# Antibody Fv variants against a Chloroflexota mRNA interferase

The target is an mRNA interferase from Chloroflexota: MARAPLRGEVWTVDLSPTRGDEQDLIRPAVVISSDSFNRSAAGLVMVLPVTRTRREIPFHVEVRPPEGGLRSTSYVLCDQIRTVAKERLGARRGEIAAMTMNRVAERLRVLLEL

Starting Fv, numbered sequentially along each chain: VH: EVQLQQSGPVLVKPGASVKISCKASGYTFTDYSMHWVRQSNGKSLEWIGRIIPKSGSTSYKHNFKDKASLTVDKSSSTAYMELHSLTSEDSAVYYCARRYLDYWGQGTTLTVSS VL: QAVVTQESALTTSPGETVTLTCRSSTGAVDDDLSANWVQEKPDHLFTGLIAGNDIRLPGVPARFSGSLIGDKAALTITGAQTEDEAIYFCALFSPDTIVFGGGTKLTVL

The two are predicted to dock like this:
Amino acid sequence: MARAPLRGEVWTVDLSPTRGDEQDLIRPAVVISSDSFNRSAAGLVMVLPVTRTRREIPFHVEVRPPEGGLRSTSYVLCDQIRTVAKERLGARRGEIAAMTMNRVAERLRVLLEL
Amino acid sequence: EVQLQQSGPVLVKPGASVKISCKASGYTFTDYSMHWVRQSNGKSLEWIGRIIPKSGSTSYKHNFKDKASLTVDKSSSTAYMELHSLTSEDSAVYYCARRYLDYWGQGTTLTVSS
Amino acid sequence: QAVVTQESALTTSPGETVTLTCRSSTGAVDDDLSANWVQEKPDHLFTGLIAGNDIRLPGVPARFSGSLIGDKAALTITGAQTEDEAIYFCALFSPDTIVFGGGTKLTVL
């Protein structure tokens, strides 16, 4: 891994372990932490998981291929923020469009009362 | 260090049942799913199923649903696979493997011979 | 049923870069049909290398990398070593099953 991930990029991420009975949670995820945080000595990034499962939840933002390097219609799970060590990141898949990031940001503002 | 220690080789007649053990050490047993895989003629690998030790929840490949039964003993950090109604086609080396298939047991050779 | 296809054999030399591929008969290898790579050395010594197409598992040498090339998963060994002579299996994970490829025998001469 030659460089820090940037906000808005989609990366493969190992999200395990998680709460509950799910044991194999390697997923694409959208980086939402700032570029300066991502470069910092903390060694951490904040991400939102991406799933193909549609659940009709207002805080899930739809992304259609080829946006973000995704190969199928997918949903950014804004209600499932995770902080992970950078070592848990695999390959960069692409980046989501600025308009899509704005929709993500709106969901996060509501969820976090910012 | 992660280790998966399997029970020794087994020779049985057609129609028998056998129970293979896989004792885990070097990690928290209940945090990781356990998979079972067999290798026939030293070549083909087939996934049999997996168990989530925390809940006992199992999933099986469809052709093994009536062939295999997976259990765990959390107090001894041991996973078990029972194989039923054995035929010569079940002769193979059987492995346990931790989630992501990262660590494997040494294998248990099963020979079903009339 | 899904068939997972790998090269049956490949030969390389120490220091060379070699790429092994993994293809599914039922669809593209992607984020929901993802590849794990497993190495089998002599005497049934199995070790996981890559999970989720491209995540190097702990303790795996940096010369091993996973990627997607078109509709296939790929395992690349950059600077092959003689101890990399082994059989390499691709395992495709879907929500409720895992399907293994036939394995690629890598010879390092």

All structures and binding outcomes here come from computational modelling, not from measurement.

## Light-chain P95K

Light-chain P95, in CDR-L3, has no consistent contact with the target. With lysine there, the variant is expected to be a stronger binder, and it becomes the incumbent. K95 makes no consistent contact either, so the contacts do not explain the gain.

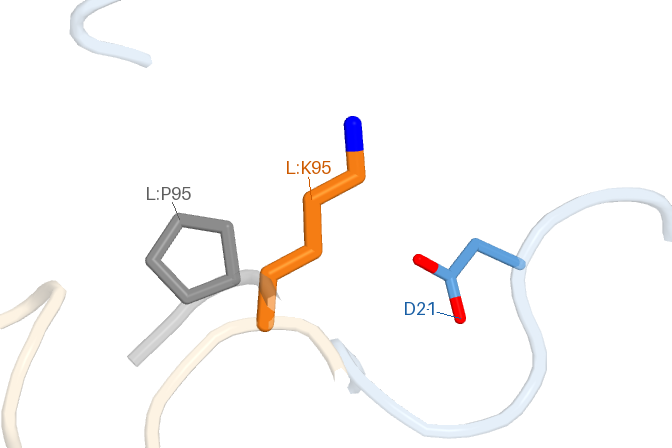
Light-chain P95K and target D21, with the old side chain gray, the new one orange and target residues blue. In every panel, a dashed line is a polar contact in that particular model; the discussion ignores those that don't recur across predictions.

## Heavy-chain R99H + light-chain D32Y

Heavy-chain R99, in CDR-H3, only grazes target S16, while light-chain D32, in CDR-L1, lies against target R52 and forms a salt bridge with it. The pair is predicted to diminish binding greatly and is dropped. The variant cannot be placed on the target with confidence. Tyrosine gives up the charge that complements R52, a plausible cost, but either change could be responsible.

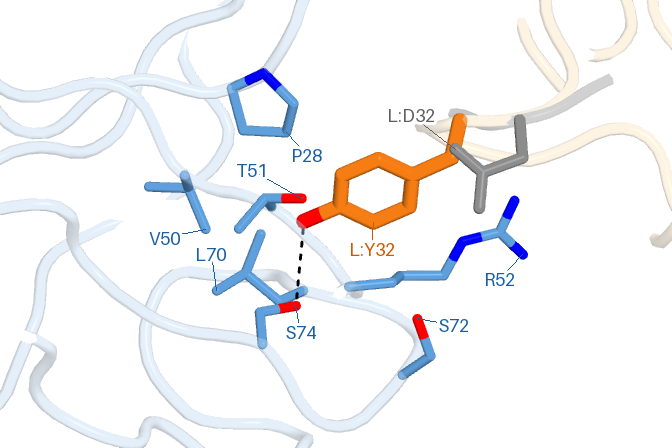
Light-chain D32Y with nearby target residues, including P28, V50 and R52.

## Light-chain I55V

Light-chain I55, in CDR-L2, rests on target T12, V13, D14 and I26. Valine is predicted to be strongly deleterious, so isoleucine stays. No reliable binding geometry emerges. Valine is just one carbon smaller, which suggests that this patch needs a side chain long enough to reach it.

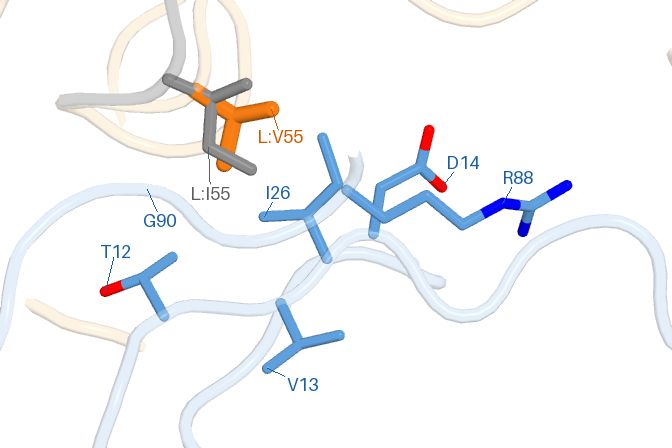
Light-chain I55V beside target T12, V13, D14 and I26.

## Heavy-chain Y100H

Heavy-chain Y100, in CDR-H3, hydrogen-bonds to target D14 and packs against D14 and I26. Histidine is predicted to boost binding and joins K95 in the incumbent.

H100 keeps those contacts and also lies against target D24. Nearby, heavy-chain H35 gains a hydrogen bond to D24, and heavy-chain R99 settles against target S16. The smaller ring can still donate a hydrogen bond, and it may let the neighbouring residues fit more closely around this acidic patch.

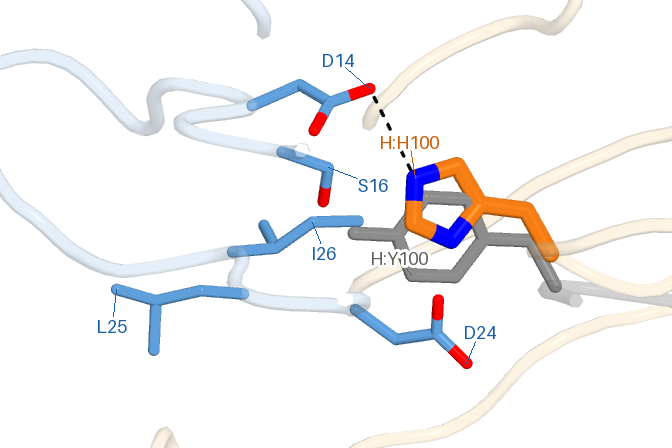
Heavy-chain Y100H among target D14, S16, D24 and I26.

## Heavy-chain Y32H + R99F

Heavy-chain Y32, in CDR-H1, brushes target Q23, and heavy-chain R99 now packs against target S16 and D24. This variant is far inferior by the score, and neither change is kept. H32 has only marginal contact with target P17 and D24, while F99 meets the same residues as the arginine did. Phenylalanine may be a poor substitute for a positive charge beside D24, though its effect cannot be separated from that of H32.

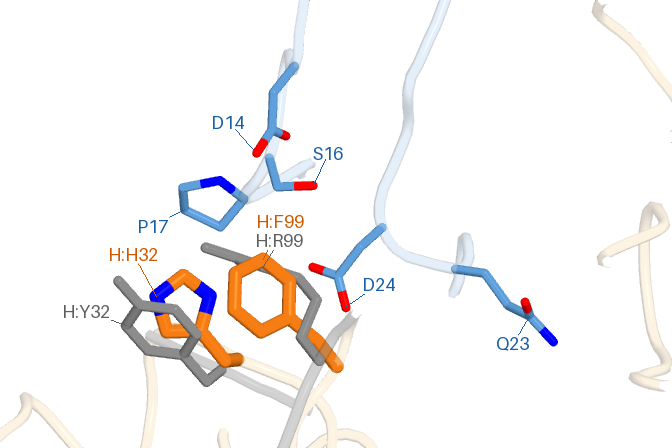
Heavy-chain R99F and Y32H near target S16, P17, Q23 and D24.

## Light-chain S34Q

Light-chain S34, in CDR-L1, makes no lasting contact with the target. Glutamine here is expected to hurt badly, and the incumbent stands.

Q34 reaches target L25 and I26 and hydrogen-bonds to the I26 backbone, and light-chain I55 picks up target G90. However, heavy-chain T30 and I52 lose target Q23, and heavy-chain H100 no longer packs against target D14. In this background, the longer side chain seems to win its contacts at the heavy chain's expense.

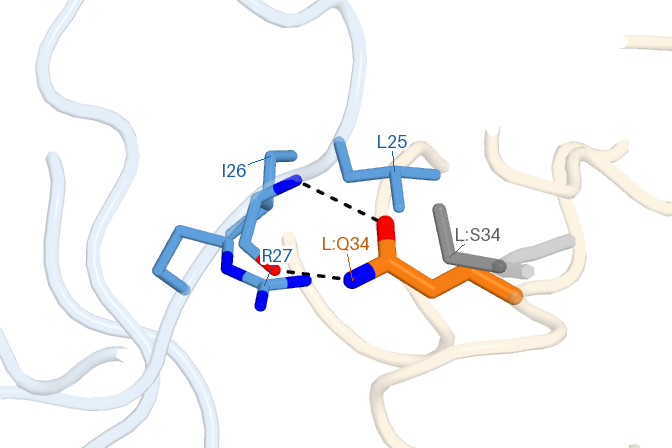
Light-chain S34Q next to target L25, I26 and R27.

## Heavy-chain R50F + light-chain D54E

Heavy-chain R50, in CDR-H2, has slight contact with target D21. Light-chain D54, in CDR-L2, sits against target T12 and A91, hydrogen-bonding to T12 and to the A91 backbone. The variant is expected to be a much weaker binder and is set aside.

The binding pose shifts. F50 lies against target E22 and Q23, while E54 only skims target T12, A91 and R93. Light-chain D30 and D32 gain contacts with target R52, but heavy-chain T30 loses target Q23, and heavy-chain I52 loses both D21 and Q23. Glutamate may be too long for the aspartate's hydrogen bonds, although F50 could also drive the shift.

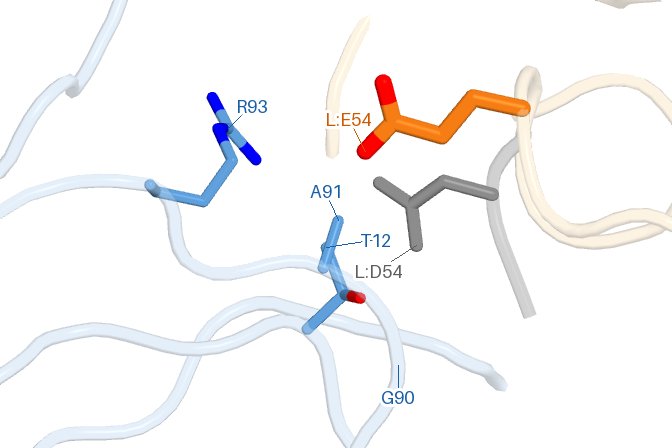
Light-chain D54E with target T12, G90, A91 and R93.

## Heavy-chain R99D

This change reverses the charge of heavy-chain R99, which rests against target S16 and D24. It is predicted to be highly deleterious, and arginine remains. D99 puts a negative charge close to target D24, so repulsion is the likely cause. Heavy-chain T30 also loses its backbone hydrogen bond to target Q23, and a new contact between heavy-chain D31 and target P17 does not appear to compensate.

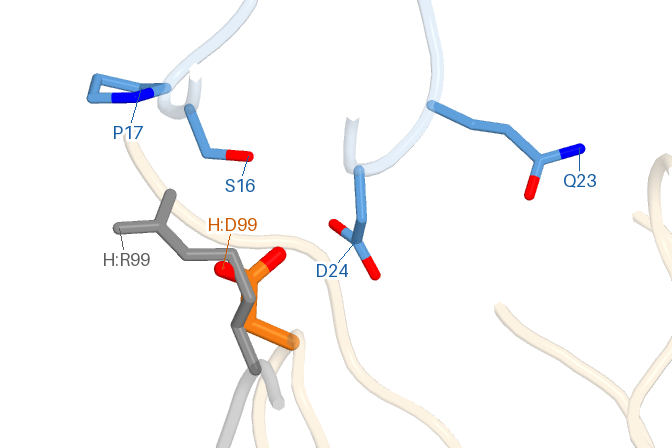
Heavy-chain R99D near target S16, P17, Q23 and D24.

## Light-chain D54G

Glycine removes the side chain of light-chain D54, the residue that hydrogen-bonds to target T12 and the A91 backbone. Binding is predicted to diminish sharply, so D54 is retained. G54 is left with a faint contact to target G90. Because this change comes alone, it is good evidence that the aspartate matters, probably by anchoring CDR-L2 through its hydrogen bonds.

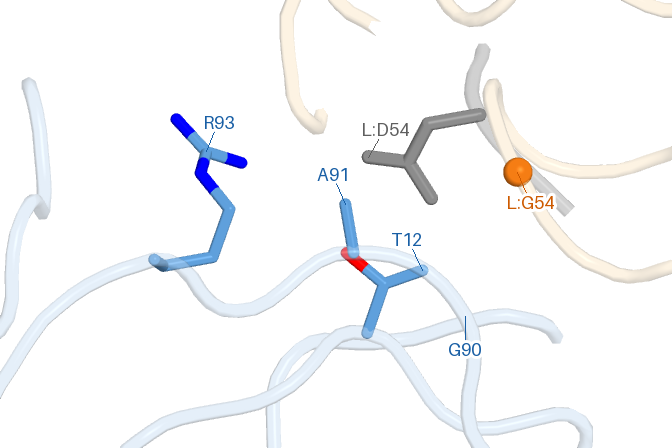
Light-chain D54G beside target T12, G90, A91 and R93.

## Heavy-chain P53L + light-chain V29L

Both residues are peripheral: heavy-chain P53, in CDR-H2, grazes target Q23, and light-chain V29, in CDR-L1, grazes target R71. Together the leucines are expected to hurt, and they are not carried forward. L53 remains marginal at Q23, and the L29 backbone gains a hydrogen bond to R71. These contacts offer no explanation for the decline.

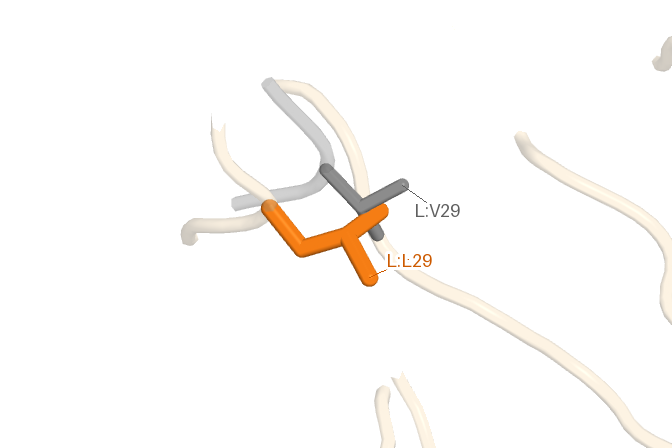
Light-chain V29L, with no target residue close enough to be drawn.

## Light-chain D31F + I55L

Light-chain D31, in CDR-L1, packs against target P28 and forms a salt bridge with target R93. Light-chain I55 covers target T12, V13, D14 and I26. The variant is superior by the score, and both changes enter the incumbent.

F31 lies against target R27, P28 and R52, and L55 meets target D14 and G90. Light-chain D30 takes over the salt bridge to R93. An aromatic ring suits proline and the flat faces of arginine side chains, so the design may be gaining packing without giving up a charge pair. Neither change is tested alone, so the credit belongs to the pair.

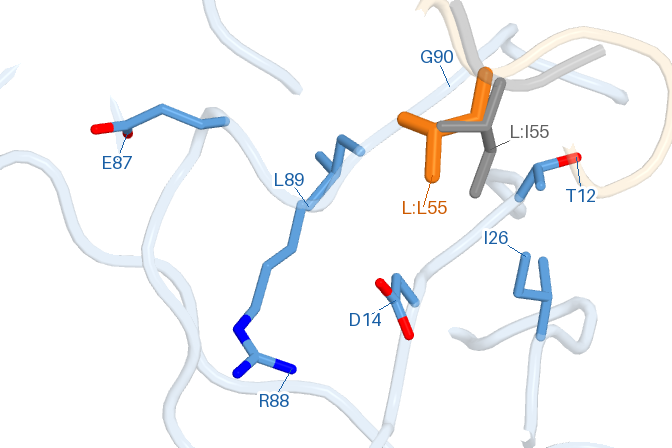
Light-chain I55L with surrounding target residues, including T12, D14, I26 and G90.

## Heavy-chain H100K + light-chain D32S

Heavy-chain H100 hydrogen-bonds to target D14 and packs against D14, D24 and I26. Light-chain D32 now forms salt bridges with target R27 and R52. Replacing both is expected to give a far weaker binder, so the incumbent is unchanged.

K100 forms a salt bridge with D14, makes a backbone hydrogen bond to D24 and still lies against D24 and I26. S32 holds R52 by only a hydrogen bond, and heavy-chain I52 trades target Q23 for E22. The new salt bridge may not repay those lost at light-chain position 32, or lysine may fit less well than a ring.

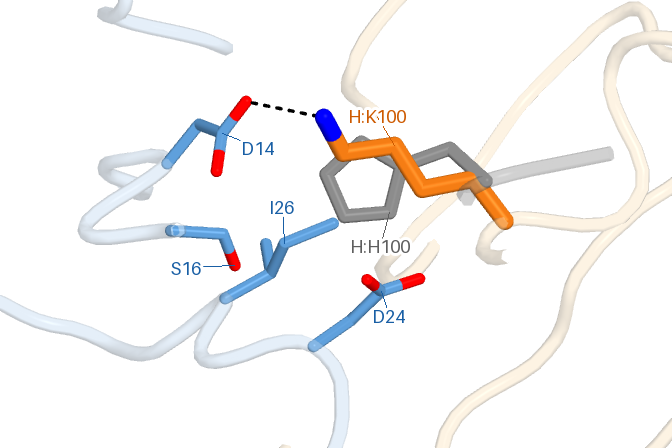
Heavy-chain H100K among target D14, S16, D24 and I26.

## Light-chain L55D

Light-chain L55 sits against target D14 and G90. Aspartate is predicted to be severely deleterious and is discarded. The model finds no dependable arrangement for the complex. A short, charged side chain would probably give up the leucine's packing and also repel D14.

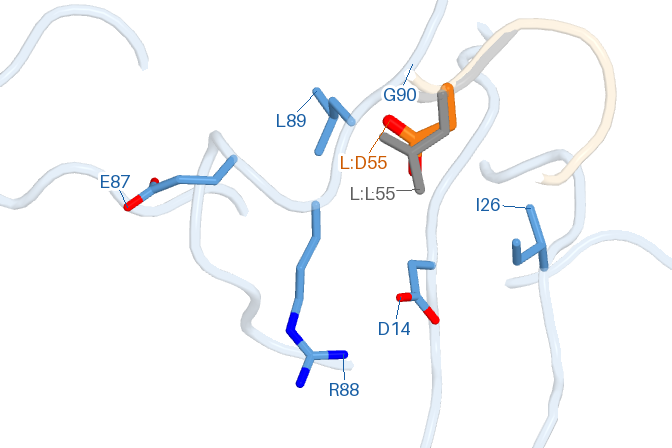
Light-chain L55D laid onto the incumbent's pose, near target D14, I26, E87 and G90.

## Heavy-chain K54L

Heavy-chain K54, in CDR-H2, does not consistently touch the target. Leucine is predicted to be neutral, and the incumbent keeps its lysine. L54 also stays out of contact, which probably explains why swapping a charged side chain for a hydrophobic one matters so little.

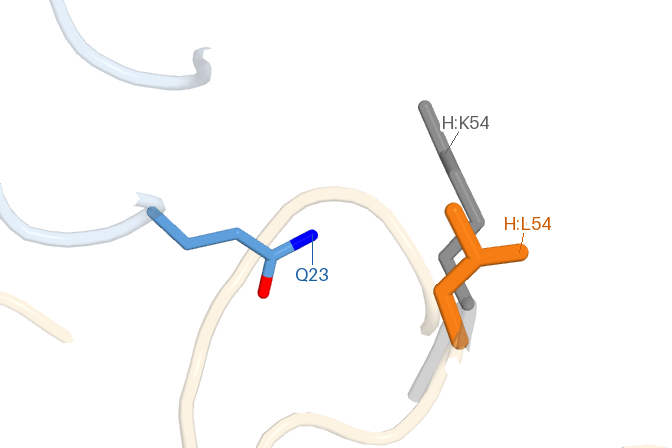
Heavy-chain K54L and target Q23.

## Heavy-chain R99S + light-chain D54E

Heavy-chain R99 packs against target S16 and D24, and light-chain D54 hydrogen-bonds to target T12 and the A91 backbone. The combination is expected to hurt severely and is not adopted.

S99 hardly reaches D24. E54 keeps the hydrogen bond to T12 but loses A91, and light-chain L55 loses target G90. New contacts elsewhere, including a hydrogen bond from heavy-chain R50 to the backbone of target D21, seem insufficient. Both positions have proved sensitive to single changes, so each may contribute.

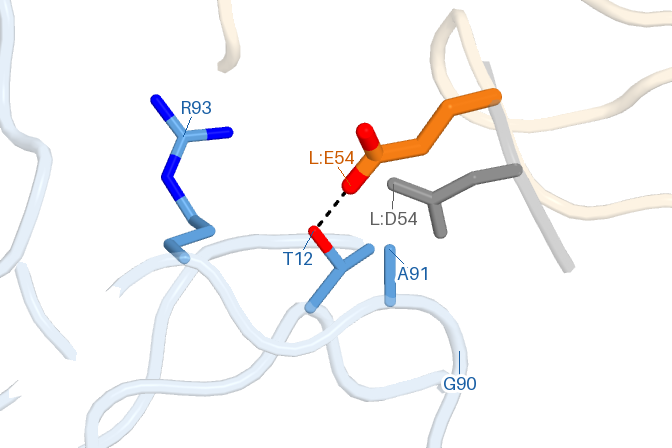
Light-chain D54E with target T12, G90, A91 and R93.

## Light-chain S34Q alongside F31 and L55

Light-chain S34, which has no regular target contact, is again changed to glutamine, now in an incumbent carrying light-chain F31 and L55. This time the change is predicted to be neutral, and serine stays.

Q34 again hydrogen-bonds to the backbone of target I26, but without the earlier heavy-chain losses. The altered light chain may accommodate it better. The same change can thus fare differently in different backgrounds, and an extra hydrogen bond need not improve a design.

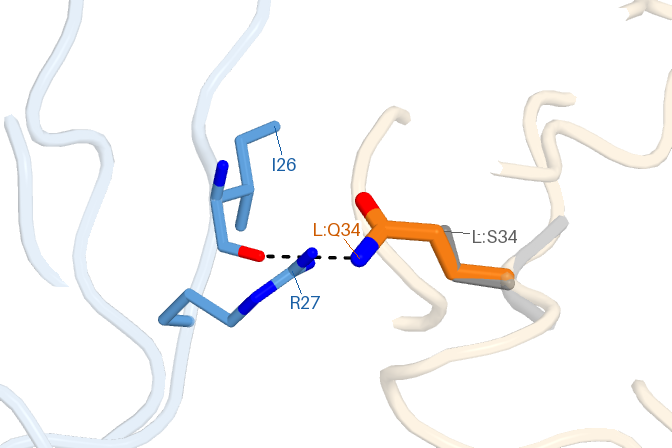
Light-chain S34Q next to target I26 and R27.

## Light-chain F31D + D54T

Light-chain F31, which lies against target R27, P28 and R52, reverts to aspartate, while threonine replaces light-chain D54 at target T12 and A91. The variant is inferior by the score, and both changes are dropped.

D31 packs against P28 and regains the salt bridge to target R93, which light-chain D30 loses. T54 touches A91 without the aspartate's hydrogen bonds. Light-chain L55 also loses target G90, and heavy-chain R99 comes near the like charge of target R88. Losing the ring, the hydrogen bonds or both could account for the result.

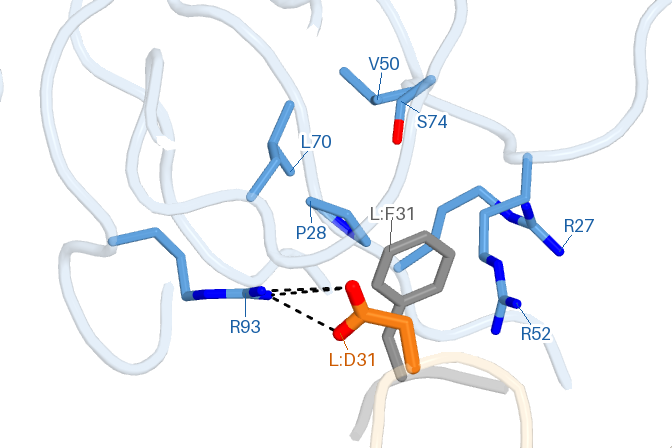
Light-chain F31D with target residues including R27, P28, R52 and R93.

## Light-chain L55V

Light-chain L55, in contact with target D14 and G90, is shortened to valine. This is predicted to diminish binding substantially, so leucine stays. V55 only brushes target T12, I26 and G90, and heavy-chain R99 again approaches target R88. As with I55V, valine appears too short to fill the site.

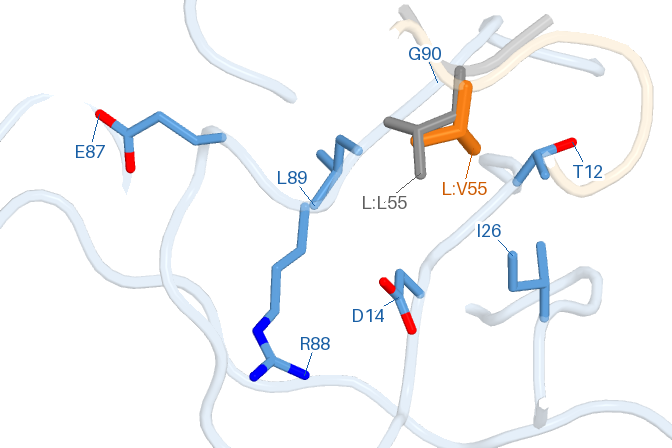
Light-chain L55V near target T12, D14, I26 and G90.

## Final design

The best design carries heavy-chain Y100H and light-chain D31F + I55L + P95K. It is expected to be a much stronger binder than the starting Fv, and its interface is predicted with confidence.

Final sequence: VH: EVQLQQSGPVLVKPGASVKISCKASGYTFTDYSMHWVRQSNGKSLEWIGRIIPKSGSTSYKHNFKDKASLTVDKSSSTAYMELHSLTSEDSAVYYCARRHLDYWGQGTTLTVSS VL: QAVVTQESALTTSPGETVTLTCRSSTGAVDFDLSANWVQEKPDHLFTGLIAGNDLRLPGVPARFSGSLIGDKAALTITGAQTEDEAIYFCALFSKDTIVFGGGTKLTVL

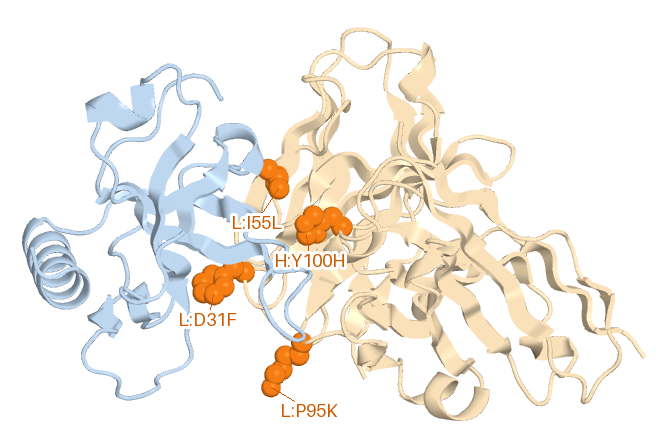
The final complex, with the target pale blue, the binder pale orange and side chains that differ from the start as orange spheres.

## What the predictions favor

At the acidic patch around target D14 and D24, the predictions favor histidine over tyrosine at heavy-chain 100, and arginine at heavy-chain 99. Heavy-chain S33 and H35 add hydrogen bonds to D24, while heavy-chain I52 and S57 engage the adjoining loop at target D21. A negative charge at heavy-chain 99 is best avoided.

In CDR-L2, they favor aspartate at light-chain 54, hydrogen-bonded to target T12 and the A91 backbone. Every variant replacing it scores lower, though only glycine is tested alone. Light-chain 55 needs a hydrophobic side chain the size of leucine or isoleucine against target D14, and both valine and aspartate fare badly there.

At the basic patch of target R27, R52 and R93, the favored arrangement is light-chain F31 packing between the salt-bridging D30 and D32, although the evidence for positions 31 and 32 comes from paired changes. Light-chain K95 is favored for reasons the contacts do not reveal. Throughout, the predictions discourage adding a new contact at the cost of these established ones.